The starting design was a helical minibinder of 74 residues, modelled with its first helix lying against a mostly helical surface of the target, the histidine-phosphotransfer (HPT) domain of a protein from Dikarya.

Target sequence: MTEEKRQNLQKSGLVEWSVFSELIAMDEDEEGFSKSLFQTFVDQFIETFKEIDDNIKEKNLDKLSSLGHYLKGSAAALGLIKISSQCERIQNYGHKNNFDNFELKKEEDKKLKDTDDDFWIKLIEDALENARDGFEKSKSALNDYFDDEL

Starting design: MSRELVRFLLRLFVRYQVDKEDAEEFVEYIYEIDPDFFELAEEKLESGDPRALKELFEEIEELLLEFLEKKAKQ

In silico complex, binder last:
């Protein structure tokens, strides 16, 4: 059972295994250590997600970039690659850098120019939706791995 | 570095949302300031003295906050 749960998480592509396995190794003589780190991140994500929503409404791109940067850092430190990759998008879009050349999907949005803050806000909204999806999938996979609710 | 010290650092890095690269730079920064810092930290950990441990952890946290402030200004 434990080996099956390990393989399921590793095959999921939700975590960078080299990072995750090192965290789990720290549990050898302190039960629950790695789980406590992921719990801290879960709480931070929920709180910061709300703050991102507020700053999207205010169109505060600089603050959005800072919030994306912080979540990217903590997610990456825990090997949560599906979350950190979307937070990197938020960080760059908040600095008006379309580093990945992402194209807006809706026809009504394709009229926006990169000189319009709404263009960057729409890109950030897409990244945030994907980050939320990555968070839910990662949290579910971690709940199965730890056999508990984060 | 002992697992106990590594676990403390990891908790601190997650708390302050420090990514892997900055975490490595912070450890190098401490070593450059005082090459004996972590050895002395390990001695305090082995002592088990709650007051010494509290002072050690507060010192590491203060150093991290100073490091992060300097990075933010770059």
């Amino acid at each position: 059972m434990t080996e099956e749960k390990r393989q399921n998480l590793q095959k999921s592509g939700l975590v960078e295994w080299s990072v995750f396995s090192e965290l789990i190794a720290m549990d050898e003589d302190e039960e629950g250590f790695s789980k406590s780190l992921f719990q801290t991140f879960v709480d931070q994500f929920i709180e910061t997600f709300k703050e991102i929503d507020d700053n999207i409404k205010e169109k505060n791109l600089d603050k959005l970039s800072s919030l994306g940067h912080y979540l990217k850092g903590s997610a990456a430190a825990l090997g949560l690659i599906k979350i950190s990759s979307q937070c990197e998008r938020i960080q760059n879009y908040g600095h008006k850098n379309n580093f990945d050349n992402f194209e807006l999907k809706k026809e009504e949005d394709k009229k926006l120019k990169d000189t319009d803050d709404d263009f960057w806000i729409k890109l950030i909204e897409d990244a945030l939706e994907n980050a939320r999806d990555g968070f839910e999938k990662s949290k579910s996979a971690l709940n199965d791995y730890f056999d508990d609710e984060l | 570095m002992s697992r106990e010290l590594v676990r403390f650092l990891l908790r601190l890095f997650v708390r302050y949302q420090v990514d892997k690269e900055d975490a490595e730079e912070f450890v190098e920064y401490i070593y450059e300031i005082d090459p004996d810092f972590f050895e002395l930290a390990e001695e305090k950990l082995e002592s088990g003295d709650p007051r010494a441990l509290k002072e050690l952890f507060e010192e590491i946290e203060e150093l991290l906050l100073e490091f992060l402030e300097k990075k933010a200004k770059q």

At one end of this helix, binder R3, R7 and R11 formed salt bridges with the target's acidic E28, D29 and E30. Binder V6, L10 and V14 lay along target M26, F33, L37 and T40, and just beyond the helix, binder Q17 rested against target Q44, Y70 and S74. All structures and binding changes described here were predicted by computer rather than measured experimentally. Each mutant was made from, and compared with, the best design so far, termed the template.

The first swap, L40Y, was predicted to be harmful. This position in binder helix 3 had no stable contact with the target as either leucine or tyrosine, so the contacts did not explain the loss. The starting design remained the template.

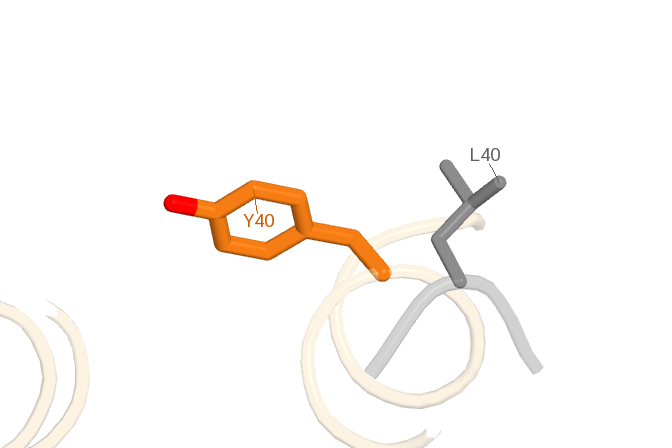
The L40Y swap, with the old side chain in gray and the new one in orange; target residues, blue in the close-ups, are too distant to appear here. The close-ups each come from a single predicted structure, whose polar contacts are dashed; the text goes by what most predictions agree on, which may be fewer bonds.

V14T gave a large predicted loss. In helix 1, the valine had packed against target L37 and T40 while its backbone hydrogen-bonded to target Q44. The threonine made no lasting contact, and the binder adopted a different pose. The two side chains are nearly the same size, which suggested that a hydroxyl was a poor substitute for a methyl group on this patch. Valine was kept.

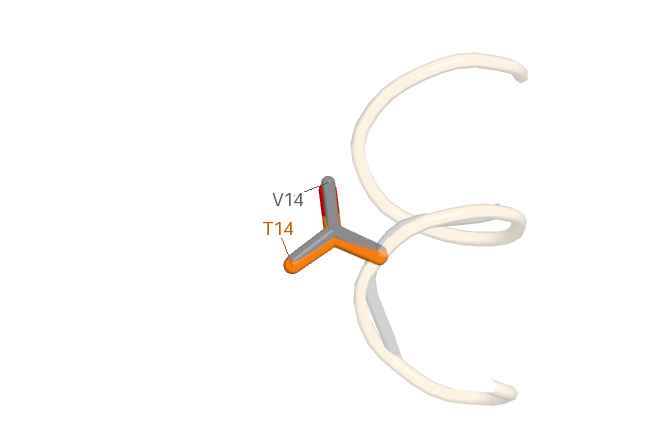
The V14T swap, with the old binder overlaid on the new pose and no target residue near enough to draw.

Predicted affinity was much lower for R7Y. This helix 1 arginine had formed salt bridges with target D29 and E30, hydrogen-bonded to the backbone of target M26, and lain against target M26, E30 and F33. With tyrosine, the binder could not be placed reliably. A rigid, neutral ring presumably could not replace a flexible cation that reached both the acidic loop and the nearby backbone, and the swap was dropped.

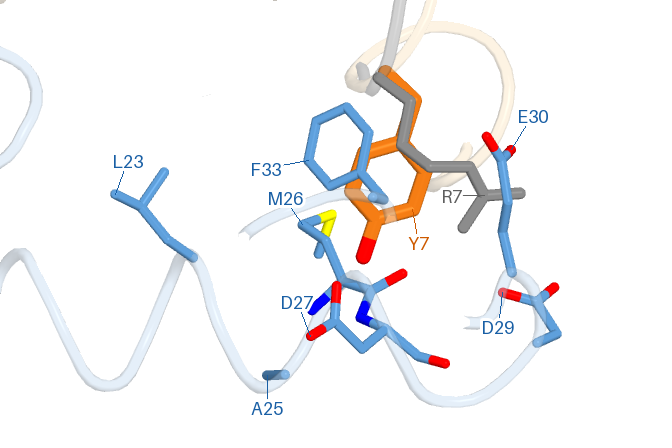
The R7Y mutant overlaid on the earlier pose, with target residues including M26, D29, E30 and F33.

The double mutant V6Y/R11W was predicted to be very harmful and was set aside. In the template's first helix, V6 touched target M26, while R11 paired with target E30 and ran along target F33 and L37. The mutant had no dependable binding pose. Crowding by the aromatic rings and removal of the salt bridge were both plausible causes, but the effects of the two swaps could not be separated.

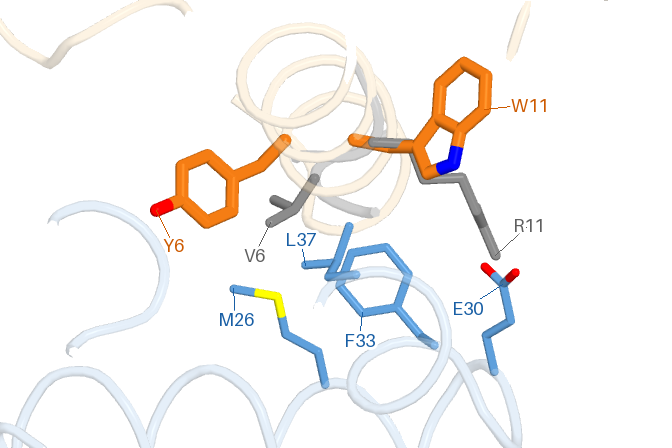
The V6Y/R11W swaps with target M26, E30, F33 and L37.

Y29E was predicted to be harmless. Neither the tyrosine nor the glutamate at this position in binder helix 2 engaged the target consistently, which probably explained why so marked a change in chemistry mattered so little. With no clear gain, the template stayed as it was.

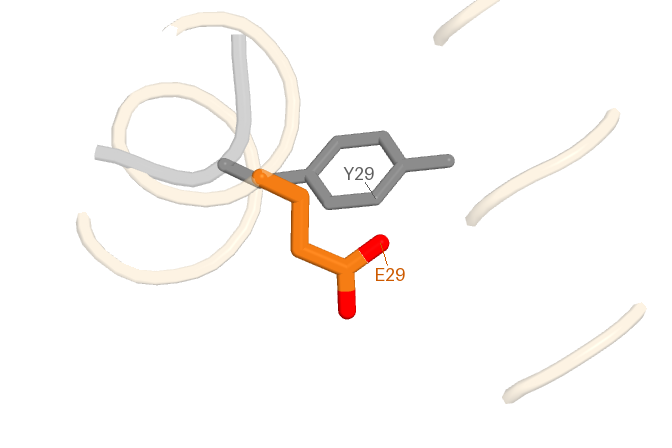
The Y29E swap, with no target residue close enough to show.

With L10F, predicted affinity fell sharply. The leucine, midway along helix 1, had rested on target F33, whereas the mutant's position on the target was uncertain. Phenylalanine is also hydrophobic, so the likely difficulty was shape: its broad, flat ring may not have fitted the space occupied by a branched aliphatic chain. Leucine was retained.

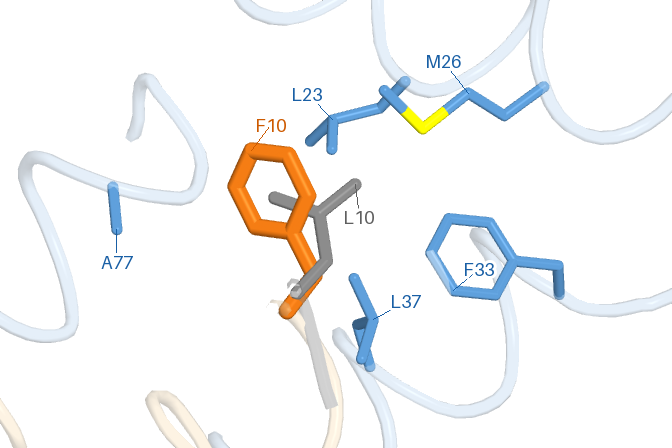
The L10F swap with target L23, M26, F33, L37 and A77.

V14W was predicted to be strongly harmful and was not kept. The valine's packing against target L37 and T40 gave way to a complex that could not be modelled with confidence. Tryptophan was probably too large for this site, and could have held the binder's backbone away from its hydrogen bond with target Q44.

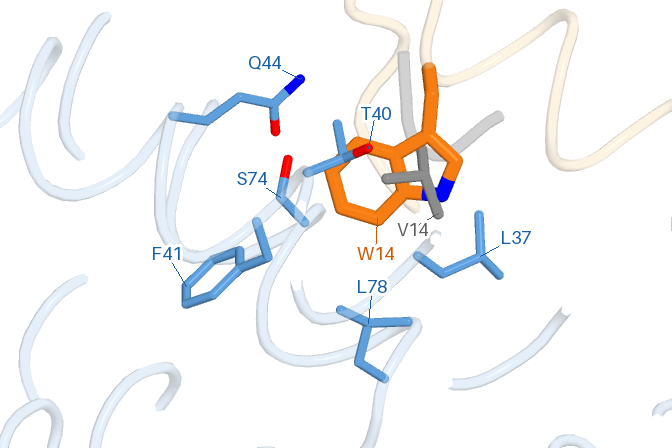
The V14W swap with target L37, T40, F41, Q44, S74 and L78.

L10A/Q17G produced a predicted loss. Binder L10 had contacted target F33, and Q17, in the loop after helix 1, had contacted target Q44, Y70 and S74. In the mutant the binder sat differently, with neither new residue holding a contact. Trimming both side chains may have removed support for the original pose, although this mutant alone could not show which swap mattered. The template was unchanged.

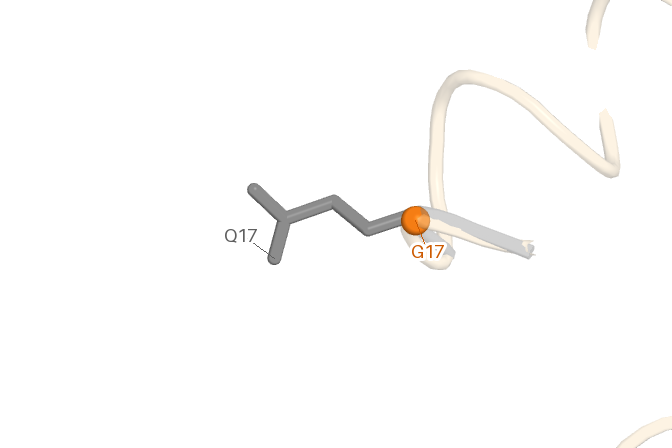
The Q17G swap of L10A/Q17G, with the old binder overlaid on the new pose and no target residue within drawing range.

A large predicted loss followed R11L, which was discarded. The arginine had combined a salt bridge to target E30 with packing against target F33 and L37, and no reliable pose emerged without it. Leucine offers a nonpolar surface but lacks arginine's charge and reach, so hydrophobic character alone appeared insufficient here.

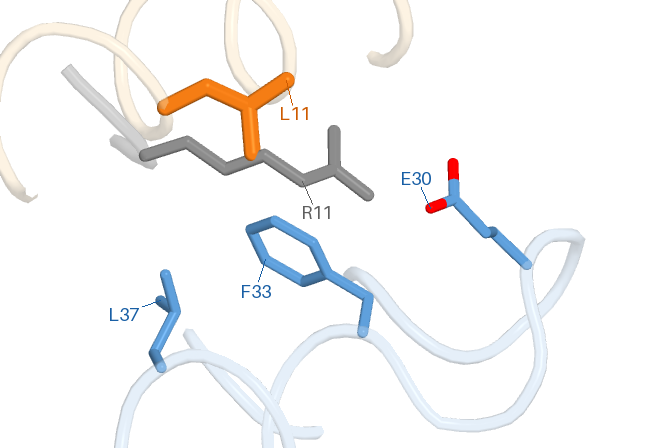
The R11L mutant overlaid on the earlier pose, with target E30, F33 and L37.

R3I lowered predicted affinity greatly. Near the start of helix 1, the arginine had formed a salt bridge with target E28, hydrogen-bonded to the backbone of target A25 and leaned on target M26. The mutant's placement was doubtful. An isoleucine side chain can make neither polar interaction, and its introduction may have left this end of the helix unanchored. Arginine stayed in the template.

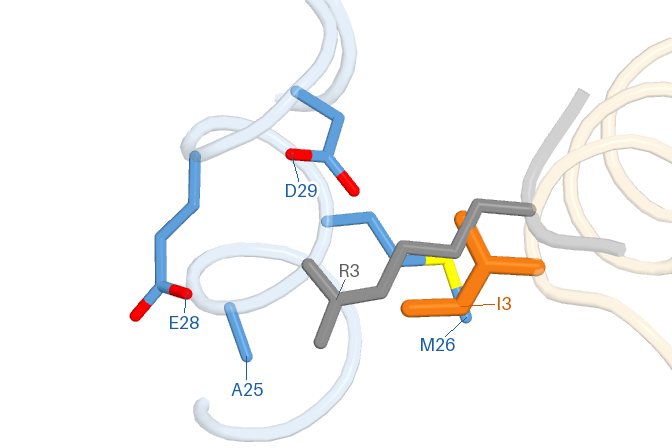
The R3I swap with target A25, M26, E28 and D29.

For V14S, the predicted loss was large, and the template was retained. No trustworthy pose replaced the one in which valine met target L37 and T40. Serine is smaller and more polar, and would cover little of that surface. Taken with the threonine and tryptophan mutants, this suggested that binder position 14 needed a side chain that was both nonpolar and compact.

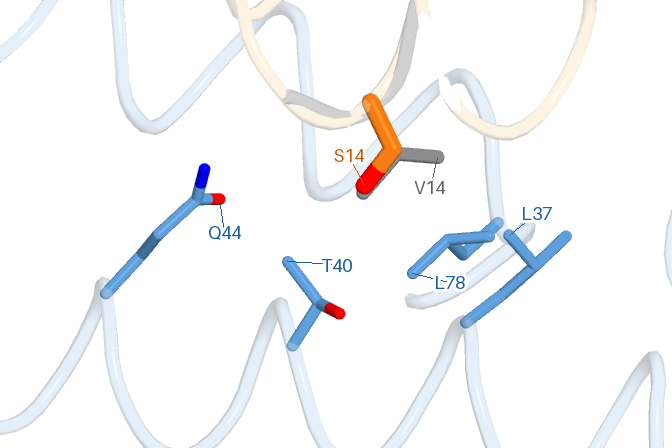
The V14S mutant overlaid on the earlier pose, with target L37, T40, Q44 and L78.

R15K was predicted to be helpful, and this mutant became the template. At the end of helix 1, both arginine and lysine made a backbone hydrogen bond to target Q44. The swap preserved the positive charge while replacing the broad guanidinium group with a small amine, but the unchanged contacts offered no explanation for the gain.

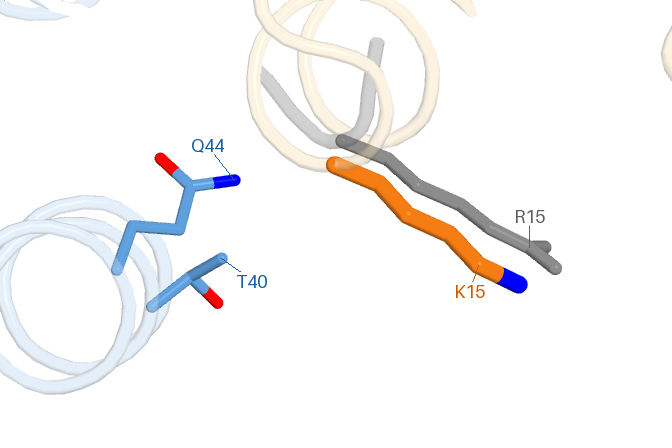
The R15K swap with target T40 and Q44.

Q17G, made on the R15K template, raised predicted affinity and was carried forward. The glutamine had packed against target Q44, Y70 and S74, whereas glycine only grazed target H69, Y70, G73 and S74. New backbone hydrogen bonds joined binder V14 to target S74 and binder K15 to target Y70, and binder R3 gained a salt bridge with target D29. In exchange, packing was lost between binder V14 and target L37, and between binder D19 and target G73.

Glycine has no side chain and permits unusual backbone angles, so it may have let the end of helix 1 settle closer to the target. The result also pointed to L10A as the likelier cause of the earlier L10A/Q17G loss, although that mutant had lacked R15K.

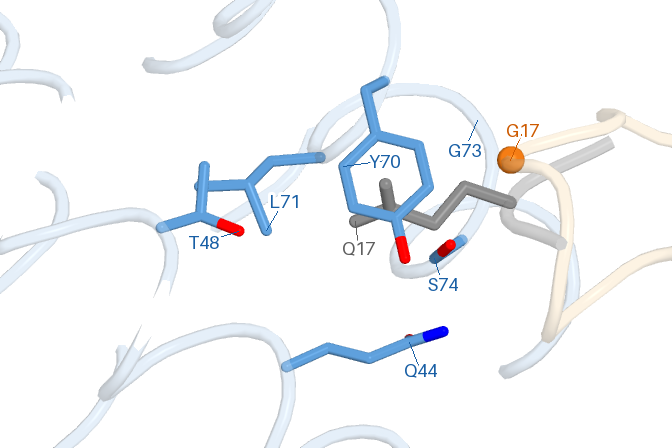
The Q17G swap with target Q44, T48, Y70, L71, G73 and S74.

E69K left predicted affinity about the same and was not adopted. This position in binder helix 4 had no persistent target contact before or after the swap, so the charge reversal probably had little influence on the interface.

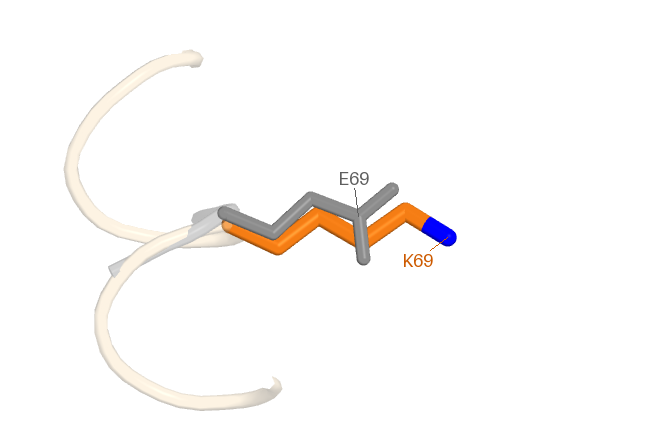
The E69K swap, with no target residue near enough to draw.

F13N/K20R brought a predicted gain, and both swaps joined the template. Neither F13 in binder helix 1 nor K20 in binder helix 2 had made a stable target contact. The new asparagine only brushed target S74, but the arginine packed against target V19 and formed a salt bridge with target E22. Arginine's long chain and charged tip suit a nonpolar residue beside an acid, making this added foothold a plausible source of the gain. Neither swap was tested alone, however, so the credit could not be assigned.

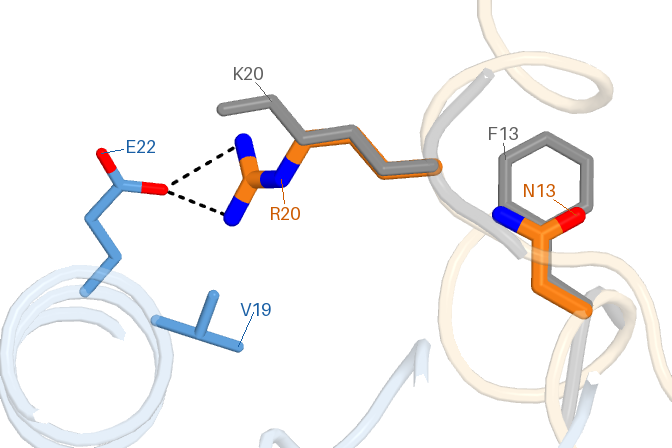
The F13N/K20R swaps with target V19 and E22.

L56V was predicted to be harmless, with no advantage over the template, which was kept. Neither residue at this position in binder helix 4 held a contact with the target, and the shorter side chain was apparently tolerated.

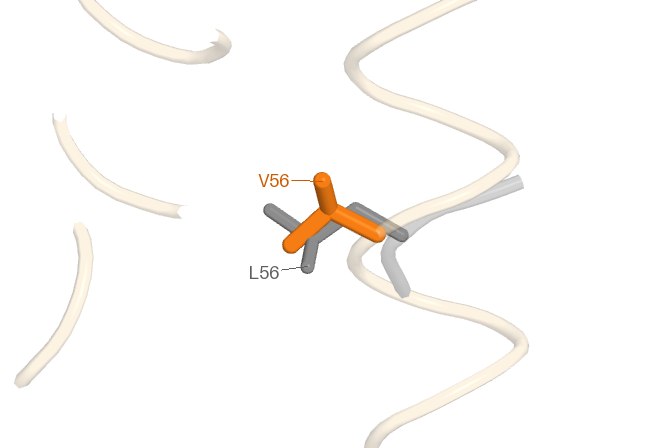
The L56V swap, with no target residue close enough to appear.

Predicted affinity was far lower for L10V/R11M. In the current template, binder L10 packed against target L23 and F33, whereas valine only skimmed these residues and target M26 and L37. Methionine at binder position 11 kept the contact with target L37 but lost both the packing on target F33 and the salt bridge to target E30. Binder R3 also lost its packing against target M26. Reduced coverage of target F33 and the missing charge could each have contributed, in keeping with earlier mutants at these positions. Neither swap was retained.

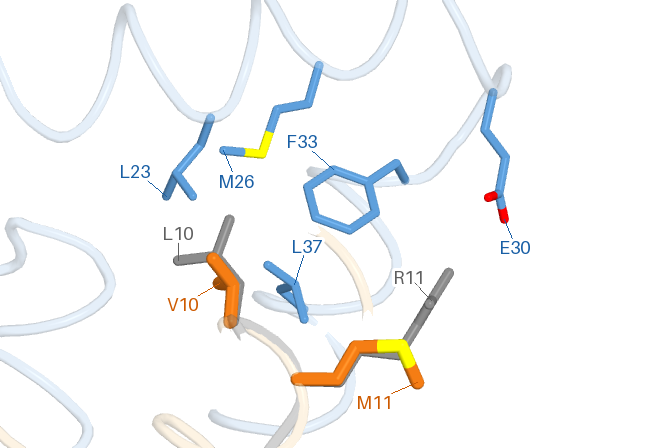
The L10V/R11M swaps with target L23, M26, E30, F33 and L37.

E43A made no appreciable difference to predicted affinity and was left out. The glutamate in binder helix 3 had no regular partner on the target, nor did the alanine, so removing the charge appeared to cost the interface nothing.

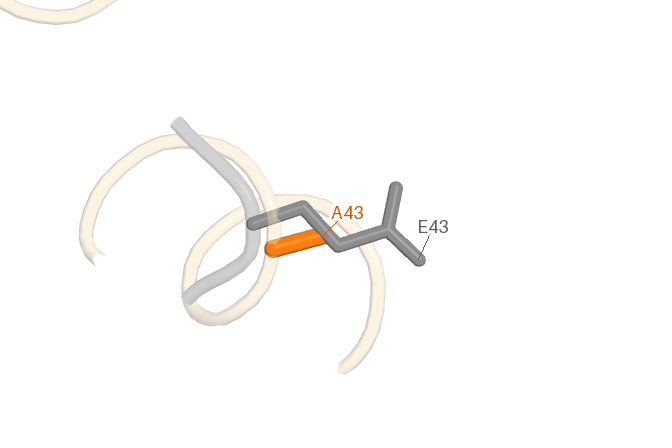
The E43A swap, with no target residue within drawing range.

The best design overall was F13N/R15K/Q17G/K20R, with a predicted affinity much higher than that of the starting design.

Final design: MSRELVRFLLRLNVKYGVDREDAEEFVEYIYEIDPDFFELAEEKLESGDPRALKELFEEIEELLLEFLEKKAKQ

Its interface was modelled with confidence. Binder R3, R7 and R11 still engaged the acidic stretch, while binder V6 lay on target M26, L10 on target L23 and F33, and V14 on target T40 and L78. Backbone hydrogen bonds linked binder V14 to target Q44 and S74, binder K15 to target Q44 and Y70, and binder G17 to target S74. From helix 2, binder R20 reached target V19 and E22.

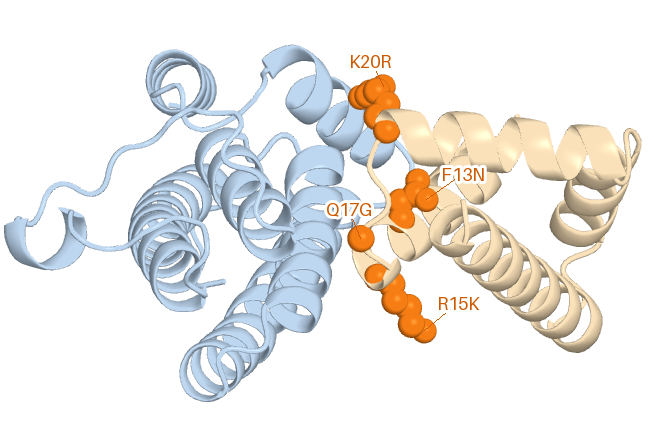
The whole final complex, with the target in pale blue, the binder in pale orange and the side chains that differ from the start as orange spheres.

Taken together, the predictions favored a binder helix that met the target's E28, D29 and E30 with long, positively charged side chains, here arginines at positions 3, 7 and 11. Along the target's nonpolar surface, they favored aliphatic residues of closely matched size: leucine at binder position 10 and valine at 14, with valine at 6 retained but never tested alone. Near target Q44, Y70 and S74, where backbone hydrogen bonds dominated, they favored lysine at binder position 15 and glycine at 17. Asparagine at 13 and arginine at 20 were favored as a pair, with the arginine extending the interface to target V19 and E22. The predictions argued against replacing arginine 3, 7 or 11 with a neutral residue, placing aromatic rings at 10 or 14, making 14 polar and, less certainly, shortening 10. Swaps at positions that stayed out of contact with the target brought no predicted gain.